The target is a ferric uptake regulator family protein from Parapedobacter: MINQDQEIGQHQRDAVADICTMIRARGLQINQPRKAVIRALVGQKQAVTAEALWINIRLTYRISISAVYNNLNLLVKEGVAEKMVNEGTKSTYRIKPDFTIHGPQSS

The starting binder is a nanobody (VHH) of 116 residues: QVQLQESGGGLVQAGGSLRLSCVASGRTIKHDLMVWFRQAPGKERKFVAAIYLDITDYAESVKGRFTISRDNAKNTVHLQMNSLKPEDTAVYYCHSFDVVTQDGYWGKGTQVTVSS

Structure prediction before any mutation:
Amino acid sequence: MINQDQEIGQHQRDAVADICTMIRARGLQINQPRKAVIRALVGQKQAVTAEALWINIRLTYRISISAVYNNLNLLVKEGVAEKMVNEGTKSTYRIKPDFTIHGPQSS
Amino acid sequence: QVQLQESGGGLVQAGGSLRLSCVASGRTIKHDLMVWFRQAPGKERKFVAAIYLDITDYAESVKGRFTISRDNAKNTVHLQMNSLKPEDTAVYYCHSFDVVTQDGYWGKGTQVTVSS
């Protein structure tokens, strides 16, 4: 049981590292707000709204809502995350499966 | 029943000012994340300004020109828009996010048109 918990946590940490490496390779910086958004999004089991992610990050780090919106948009533009627009104006975000090889099963 | 009603939009020449209001009923908004978004024709809805517990935040394109504020006694959020540009033309939406329940509510929007 402890090894499974470590392996799940380690795979998420590996995904964060791979994403950060790719973003740096494209000439973009990884500042603290961007890393916080990446880490929080990798840790989600399902697609989440920007506002829900903001609440989650603020448990440990006082991030601005504009930083969350900006970095989610960047992750989508760079092909790291996908944005799903449900009926009306609700947008949710998740890391693409390519970066979370042990991530949640797609419906 | 939670309702958000925007007002204050209209037609204005570049360089002018408008003040938008968003009045909430059915819940007290002083503890919500309150956000103004805007949507230009053919574009997705974009963040403009937010206020939470008197902490304000702005899109870079509106900093120094727009000011968000809240009047808790009137259960109202305002967006003061100065030095308006044609690029500010959009439907402006008020969004209320309850940080406890994580429910979100949207107004129907108010049109702002800035002519050259």

Residues are numbered sequentially along each chain, not by an antibody scheme. The site on the target takes in the helix residues E51, A52, W54, I55, R58, I65, S66 and Y69, along with K83 and K90 in strands and T49, R62 and S64 in loops. All the structures and binding outcomes described here are computed predictions, and none has been measured.

In the starting design, the binder's L33 in CDR1 rests against the target's E51, W54 and I65. In CDR2, Y52 lies against the target's W54, while D57 hydrogen-bonds to the target's stretch from S64 to S66. In CDR3, F97, V99 and Q102 gather around the target's I55. The framework takes part too: F37 and F47 meet the target's Y69, R45 touches its T89, and E44 forms a salt bridge with its K83. Each variant is made from the best design so far, called the parent, and is compared with it.

Could L33N, in CDR1, cost the binder some of its grip on the target? Yes, the predicted grip loosens greatly. The parent's leucine fits against the target's E51, W54 and I65, whereas the variant cannot be placed on the target with confidence. Asparagine is close to leucine in size, but its amide seeks hydrogen bonds, which probably makes it a poor partner for a tryptophan ring and an isoleucine. L33 stays.

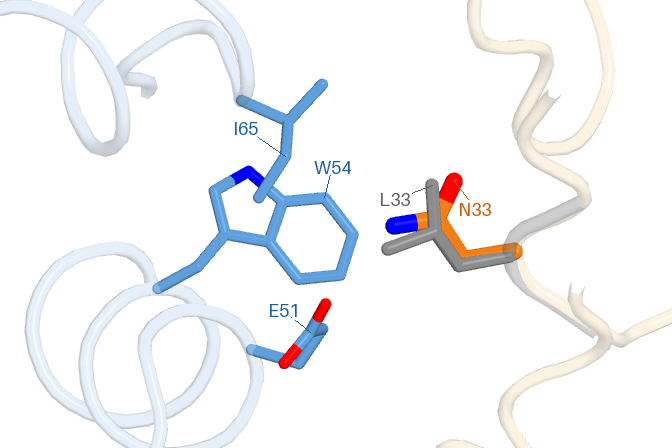
L33N is shown with the variant laid onto the parent's pose, the old side chain in gray, the new one in orange and the target's E51, W54 and I65 in blue. Throughout, dashed lines are the polar contacts of just the one model drawn; the text goes by what most predictions agree on, which may be fewer bonds.

Does Q102K, in CDR3, reduce the binder's affinity for the target? Yes, predicted affinity seems to decrease. Glutamine lies against the target's I55, and with lysine no reliable binding arrangement emerges. A full charge may be harder to accommodate beside that nonpolar side chain than a neutral amide is. The change is dropped.

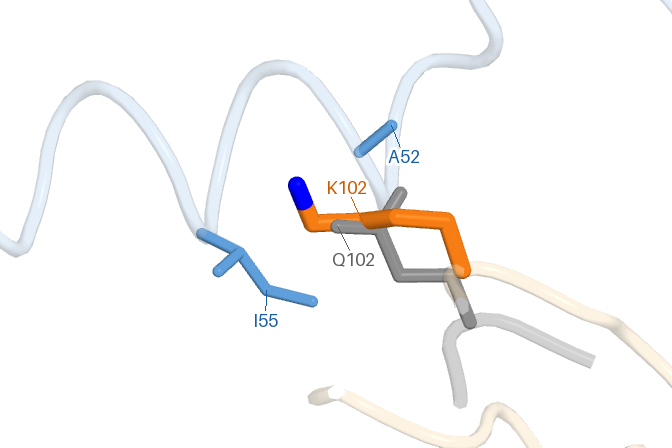
The binder's Q102K is shown with the target's A52 and I55.

How does D57W, in CDR2, compare with the parent? It probably underperforms, and by a wide computed margin. Aspartate hydrogen-bonds to the target's S64 and S66 and to the backbone of I65 and S66, a setting well suited to a small carboxylate. With tryptophan, the binder's position becomes uncertain. The large ring cannot accept hydrogen bonds as aspartate does and may also crowd the spot, so D57 is retained.

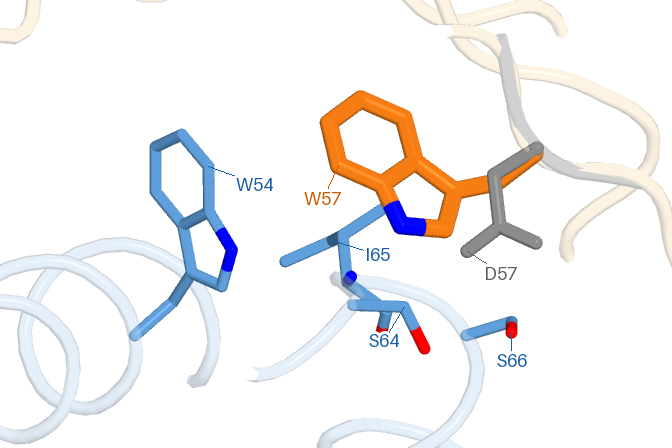
D57W is laid onto the parent's pose beside the target's W54, S64, I65 and S66.

Could L33R weaken the binder's hold? Yes, the modelled hold is far weaker. Arginine might seem a natural partner for the target's E51, but leucine also touches W54 and I65 there, and the variant finds no dependable fit. As with asparagine, the likely trouble is a polar group on a mostly nonpolar patch. The parent is unchanged.

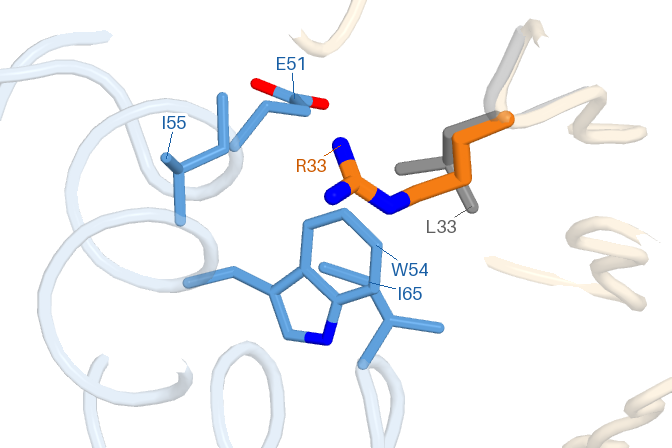
L33R is laid onto the parent's pose among the target's E51, W54, I55 and I65.

Does F97H, in CDR3, lower affinity for the target? Yes, computed affinity seems to fall steeply. Phenylalanine presses against the target's E51 and I55, while the histidine variant gives no complex clear enough to read contacts from. Histidine keeps a flat ring, but a smaller and more polar one, which presumably covers the isoleucine less well. F97 remains.

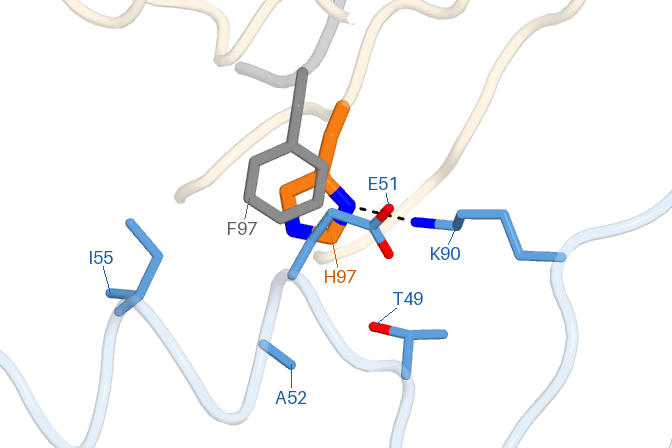
F97H appears with the target's T49, E51, A52, I55 and K90.

How does G104H, also in CDR3, fare against the parent? It probably outperforms the parent in predicted binding. Glycine has no side chain and makes no steady contact, whereas histidine hydrogen-bonds to the target's T49 and nestles against T49, E51 and K90. Other binder residues join in: H95 now meets the target's E51 and K90, and W106 also reaches that lysine. The gain plausibly comes from filling unused space with a ring that can both pack and hydrogen-bond. G104H is carried forward into the new parent.

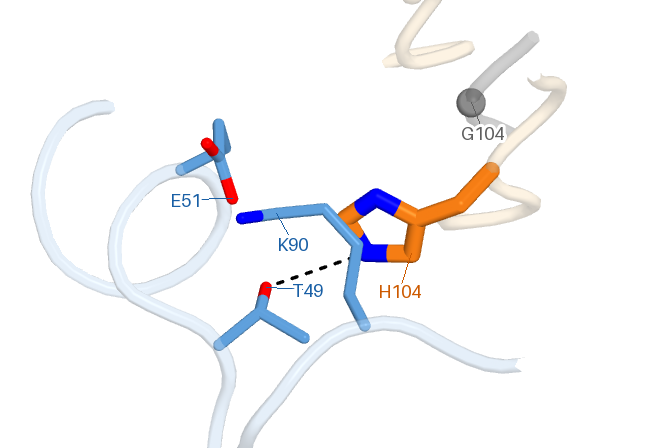
G104H is drawn beside the target's T49, E51 and K90.

Could H104K, at the same position, cost the binder some grip? Yes, the predicted grip slackens sharply. The parent has histidine's hydrogen bond to the target's T49 and its packing with E51 and K90, but the lysine variant has no well-defined placement. Although lysine could in principle pair with the target's E51, it lacks the ring and would bring a positive charge near K90, and either may count against it. H104 is kept.

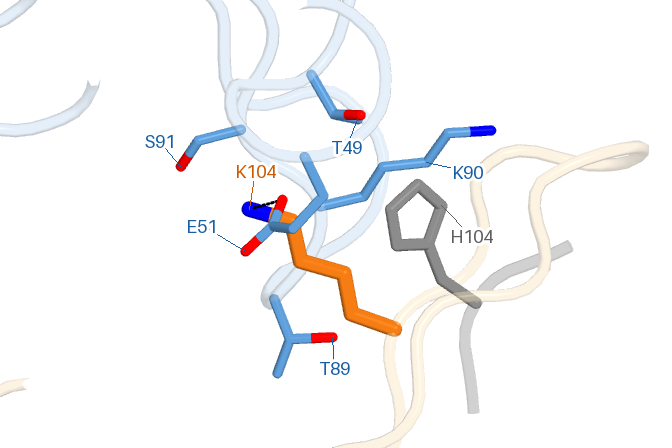
H104K is shown with the target's T49, E51, T89, K90 and S91.

Does F97Y reduce the binder's affinity? Yes, modelled affinity seems to drop a long way. In the current parent, F97 contacts the target's E51, A52 and I55. Tyrosine keeps A52 and I55 but loses E51, a modest difference that does not fully explain so large an effect. Taken with the histidine result, it suggests that this spot tolerates little change in ring shape or polarity. The variant is set aside.

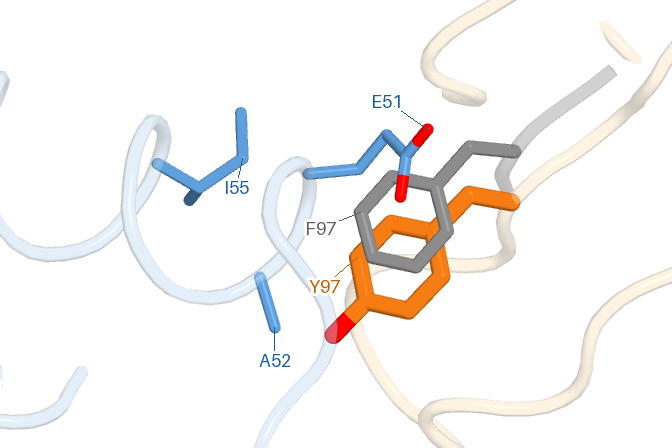
F97Y appears next to the target's E51, A52 and I55.

How does I55E, a change to the binder's own residue 55 in CDR2, measure up to the parent? It is predicted to come out ahead. Isoleucine only grazes the target's R58, but glutamate forms salt bridges with both R58 and R62, and the binder's Y52 gains contact with R58 as well. An acidic side chain seems to make use of a basic patch that a hydrocarbon leaves largely idle. I55E joins G104H in the parent.

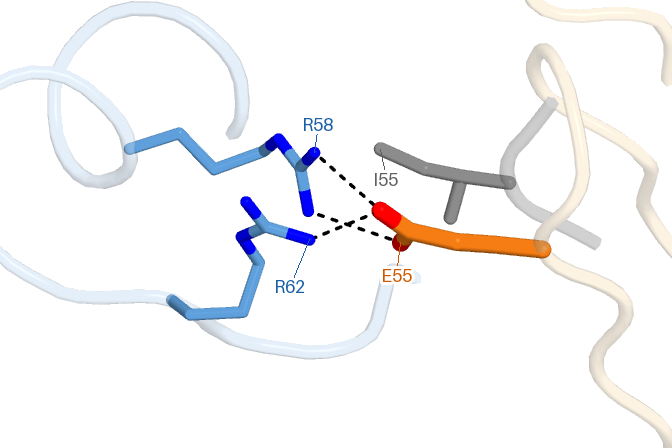
The binder's I55E is drawn with the target's R58 and R62.

Could L33K loosen the binder's hold on the target? Yes, the computed hold is much looser. Leucine's packing with the target's E51, W54 and I65 gives way to a complex too uncertain to interpret. Lysine has a long hydrocarbon stem but ends in a charge, and as with arginine, the nearby E51 apparently cannot make up for that. The parent keeps L33.

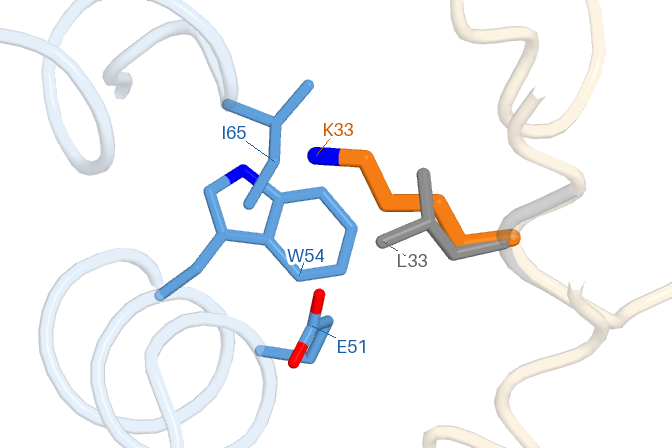
L33K is laid onto the parent's pose near the target's E51, W54 and I65.

Does L33F diminish affinity for the target? Yes, predicted affinity seems to decrease greatly. The binder adopts a different pose, in which phenylalanine meets the target's W54, I55 and R58 instead of leucine's partners E51, W54 and I65. Being nonpolar is apparently not enough. Since polar, charged and aromatic replacements all fare badly, the position probably depends on leucine's size and branched shape as well, and leucine stays.

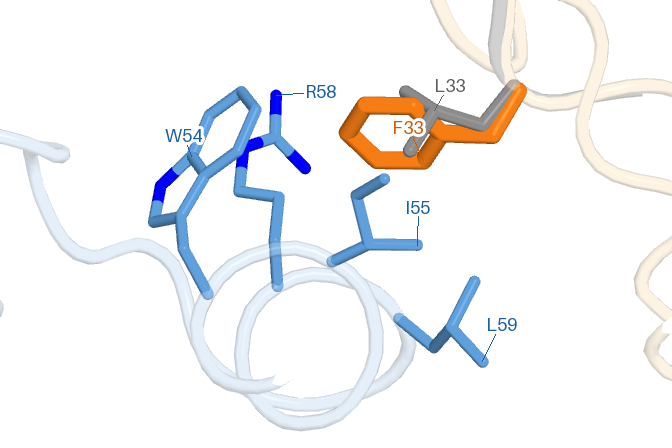
L33F is shown with the parent laid onto the variant's pose, beside the target's W54, I55, R58 and L59.

How does D57L perform relative to the parent? In the prediction, it probably falls far short. The parent's aspartate hydrogen-bonds to the target's S64 and S66, including the S66 backbone, and lies against I65. The leucine variant settles into no convincing arrangement. Leucine resembles aspartate in size and branching but has no side-chain oxygens, which points to the hydrogen bonds as the important feature. The change is not kept.

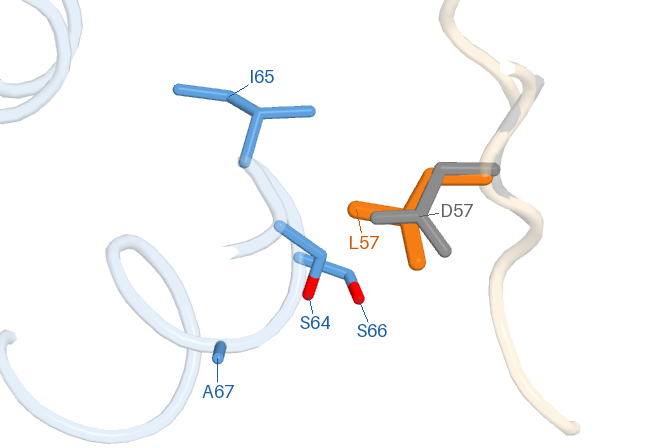
D57L is laid onto the parent's pose alongside the target's S64, I65, S66 and A67.

Could V35K, in CDR1, take away some of the binder's grip? Yes, the modelled grip loosens. Valine only brushes the target's Y69. With lysine the binder sits differently, and the new side chain forms a salt bridge with the target's D18, touches its I101 and comes close to the like charge of its R13. These residues lie outside the original site, so the salt bridge is not simply an addition to the parent's contacts. A long, charged side chain may fit poorly in the original pose, and V35 is retained.

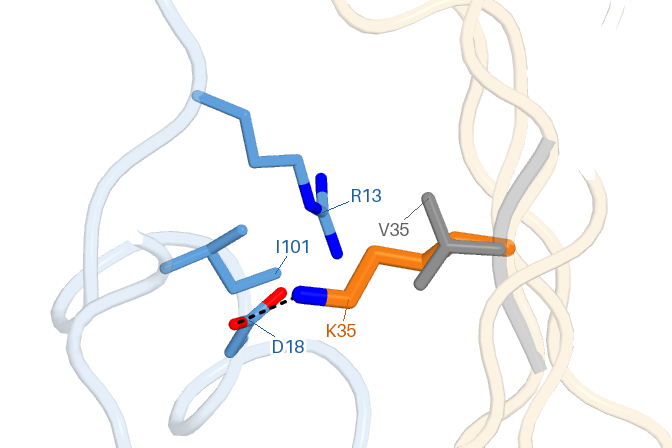
V35K is shown with the parent laid onto the variant's pose, beside the target's R13, D18 and I101.

Does D57G lower the binder's affinity? Yes, computed affinity seems to fall heavily. Glycine makes only faint contact with the target's S66, without aspartate's hydrogen bonds to S64 and S66, and the binder's Y52 loses its contact with the target's R58. Crowding cannot be blamed for a residue this small. What glycine, leucine and tryptophan share is the missing carboxylate, the likeliest reason for all three results. D57 remains.

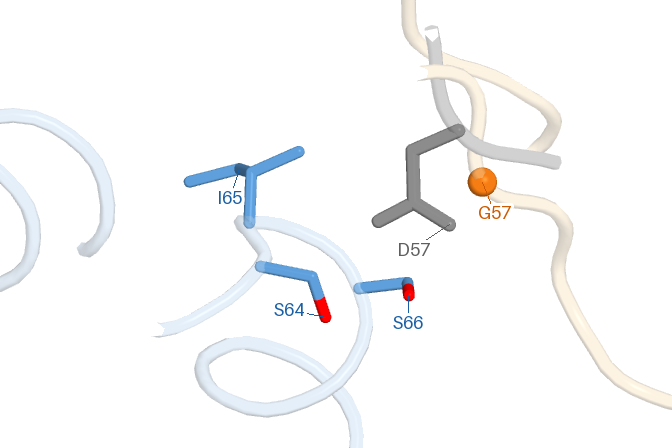
D57G appears with the target's S64, I65 and S66.

How does V99L, in CDR3, compare with the parent? It probably matches the parent in predicted binding. Valine rests on the target's I55, and the longer leucine reaches W54 too. Elsewhere, the binder's Q102 gains packing with the target's I55, while Y52 gives up its contact with the target's R58. The gains and the loss may roughly cancel, and the parent keeps V99.

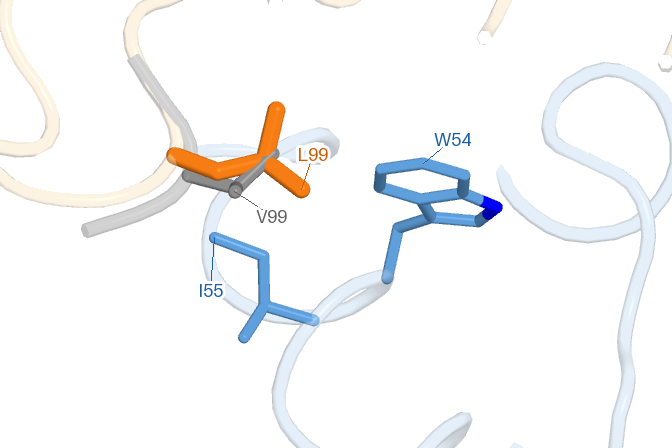
V99L is drawn next to the target's W54 and I55.

Could Q102L cost the binder some of its hold? No, the predicted hold tightens. In this parent, glutamine only skims the target's A52 and I55, and leucine likewise just brushes I55, so the contacts do not explain the gain. One reading, consistent with the earlier loss with lysine, is that a less polar side chain is more comfortable beside this nonpolar surface. Q102L is carried forward with I55E and G104H.

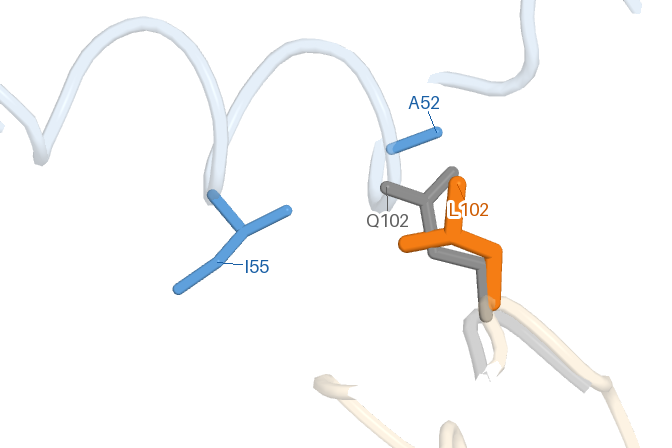
Q102L is shown alongside the target's A52 and I55.

Does F97V reduce affinity for the target? Yes, modelled affinity seems to decrease sharply. Phenylalanine spans the target's E51, A52 and I55, whereas valine reaches only E51. The binder's L102 now lies against A52 and I55, but its H95 loses the target's E51, its V99 loses the target's W54, and its H104 no longer hydrogen-bonds to the target's T49. The phenyl ring therefore seems both to cover the helix and to support neighboring contacts. F97 is kept.

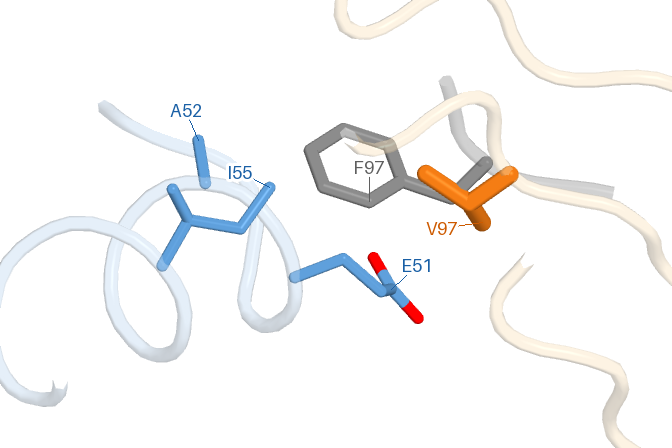
F97V appears beside the target's E51, A52 and I55.

The best design overall carries I55E/Q102L/G104H and is predicted to bind far better than the starting nanobody, with a confidently modelled interface.

Its sequence is: QVQLQESGGGLVQAGGSLRLSCVASGRTIKHDLMVWFRQAPGKERKFVAAIYLDETDYAESVKGRFTISRDNAKNTVHLQMNSLKPEDTAVYYCHSFDVVTLDHYWGKGTQVTVSS

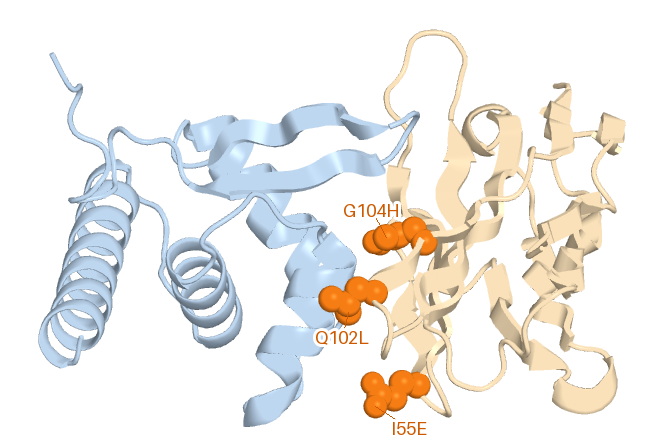
The whole final complex is shown with the target in pale blue, the binder in pale orange and the side chains of I55E/Q102L/G104H as orange spheres.

Against this target, the predictions favor a closely fitted nonpolar center with well-matched polar groups around it. The center calls for leucine at binder position 33, against the target's E51, W54 and I65, and phenylalanine at 97, across its E51, A52 and I55. Beside them, valine and leucine do about equally well at 99, and leucine is preferred to glutamine or lysine at 102. The favored polar partners are aspartate at 57 for hydrogen bonds around the target's S66, histidine at 104 for its T49, E51 and K90, and glutamate at 55, whose salt bridge with the target's R58 persists in the final design. The framework's F37 and F47 stay on the target's Y69, and E44 on its K83, though no variant tests them.

The predictions disfavor positive charges at binder positions 33, 35, 102 and 104, even where the target's E51 lies close by. They also disfavor removing the carboxylate at 57, putting a polar or aromatic side chain at 33, and making the side chain at 97 smaller or more polar, where even a change as mild as phenylalanine to tyrosine carries a large predicted cost.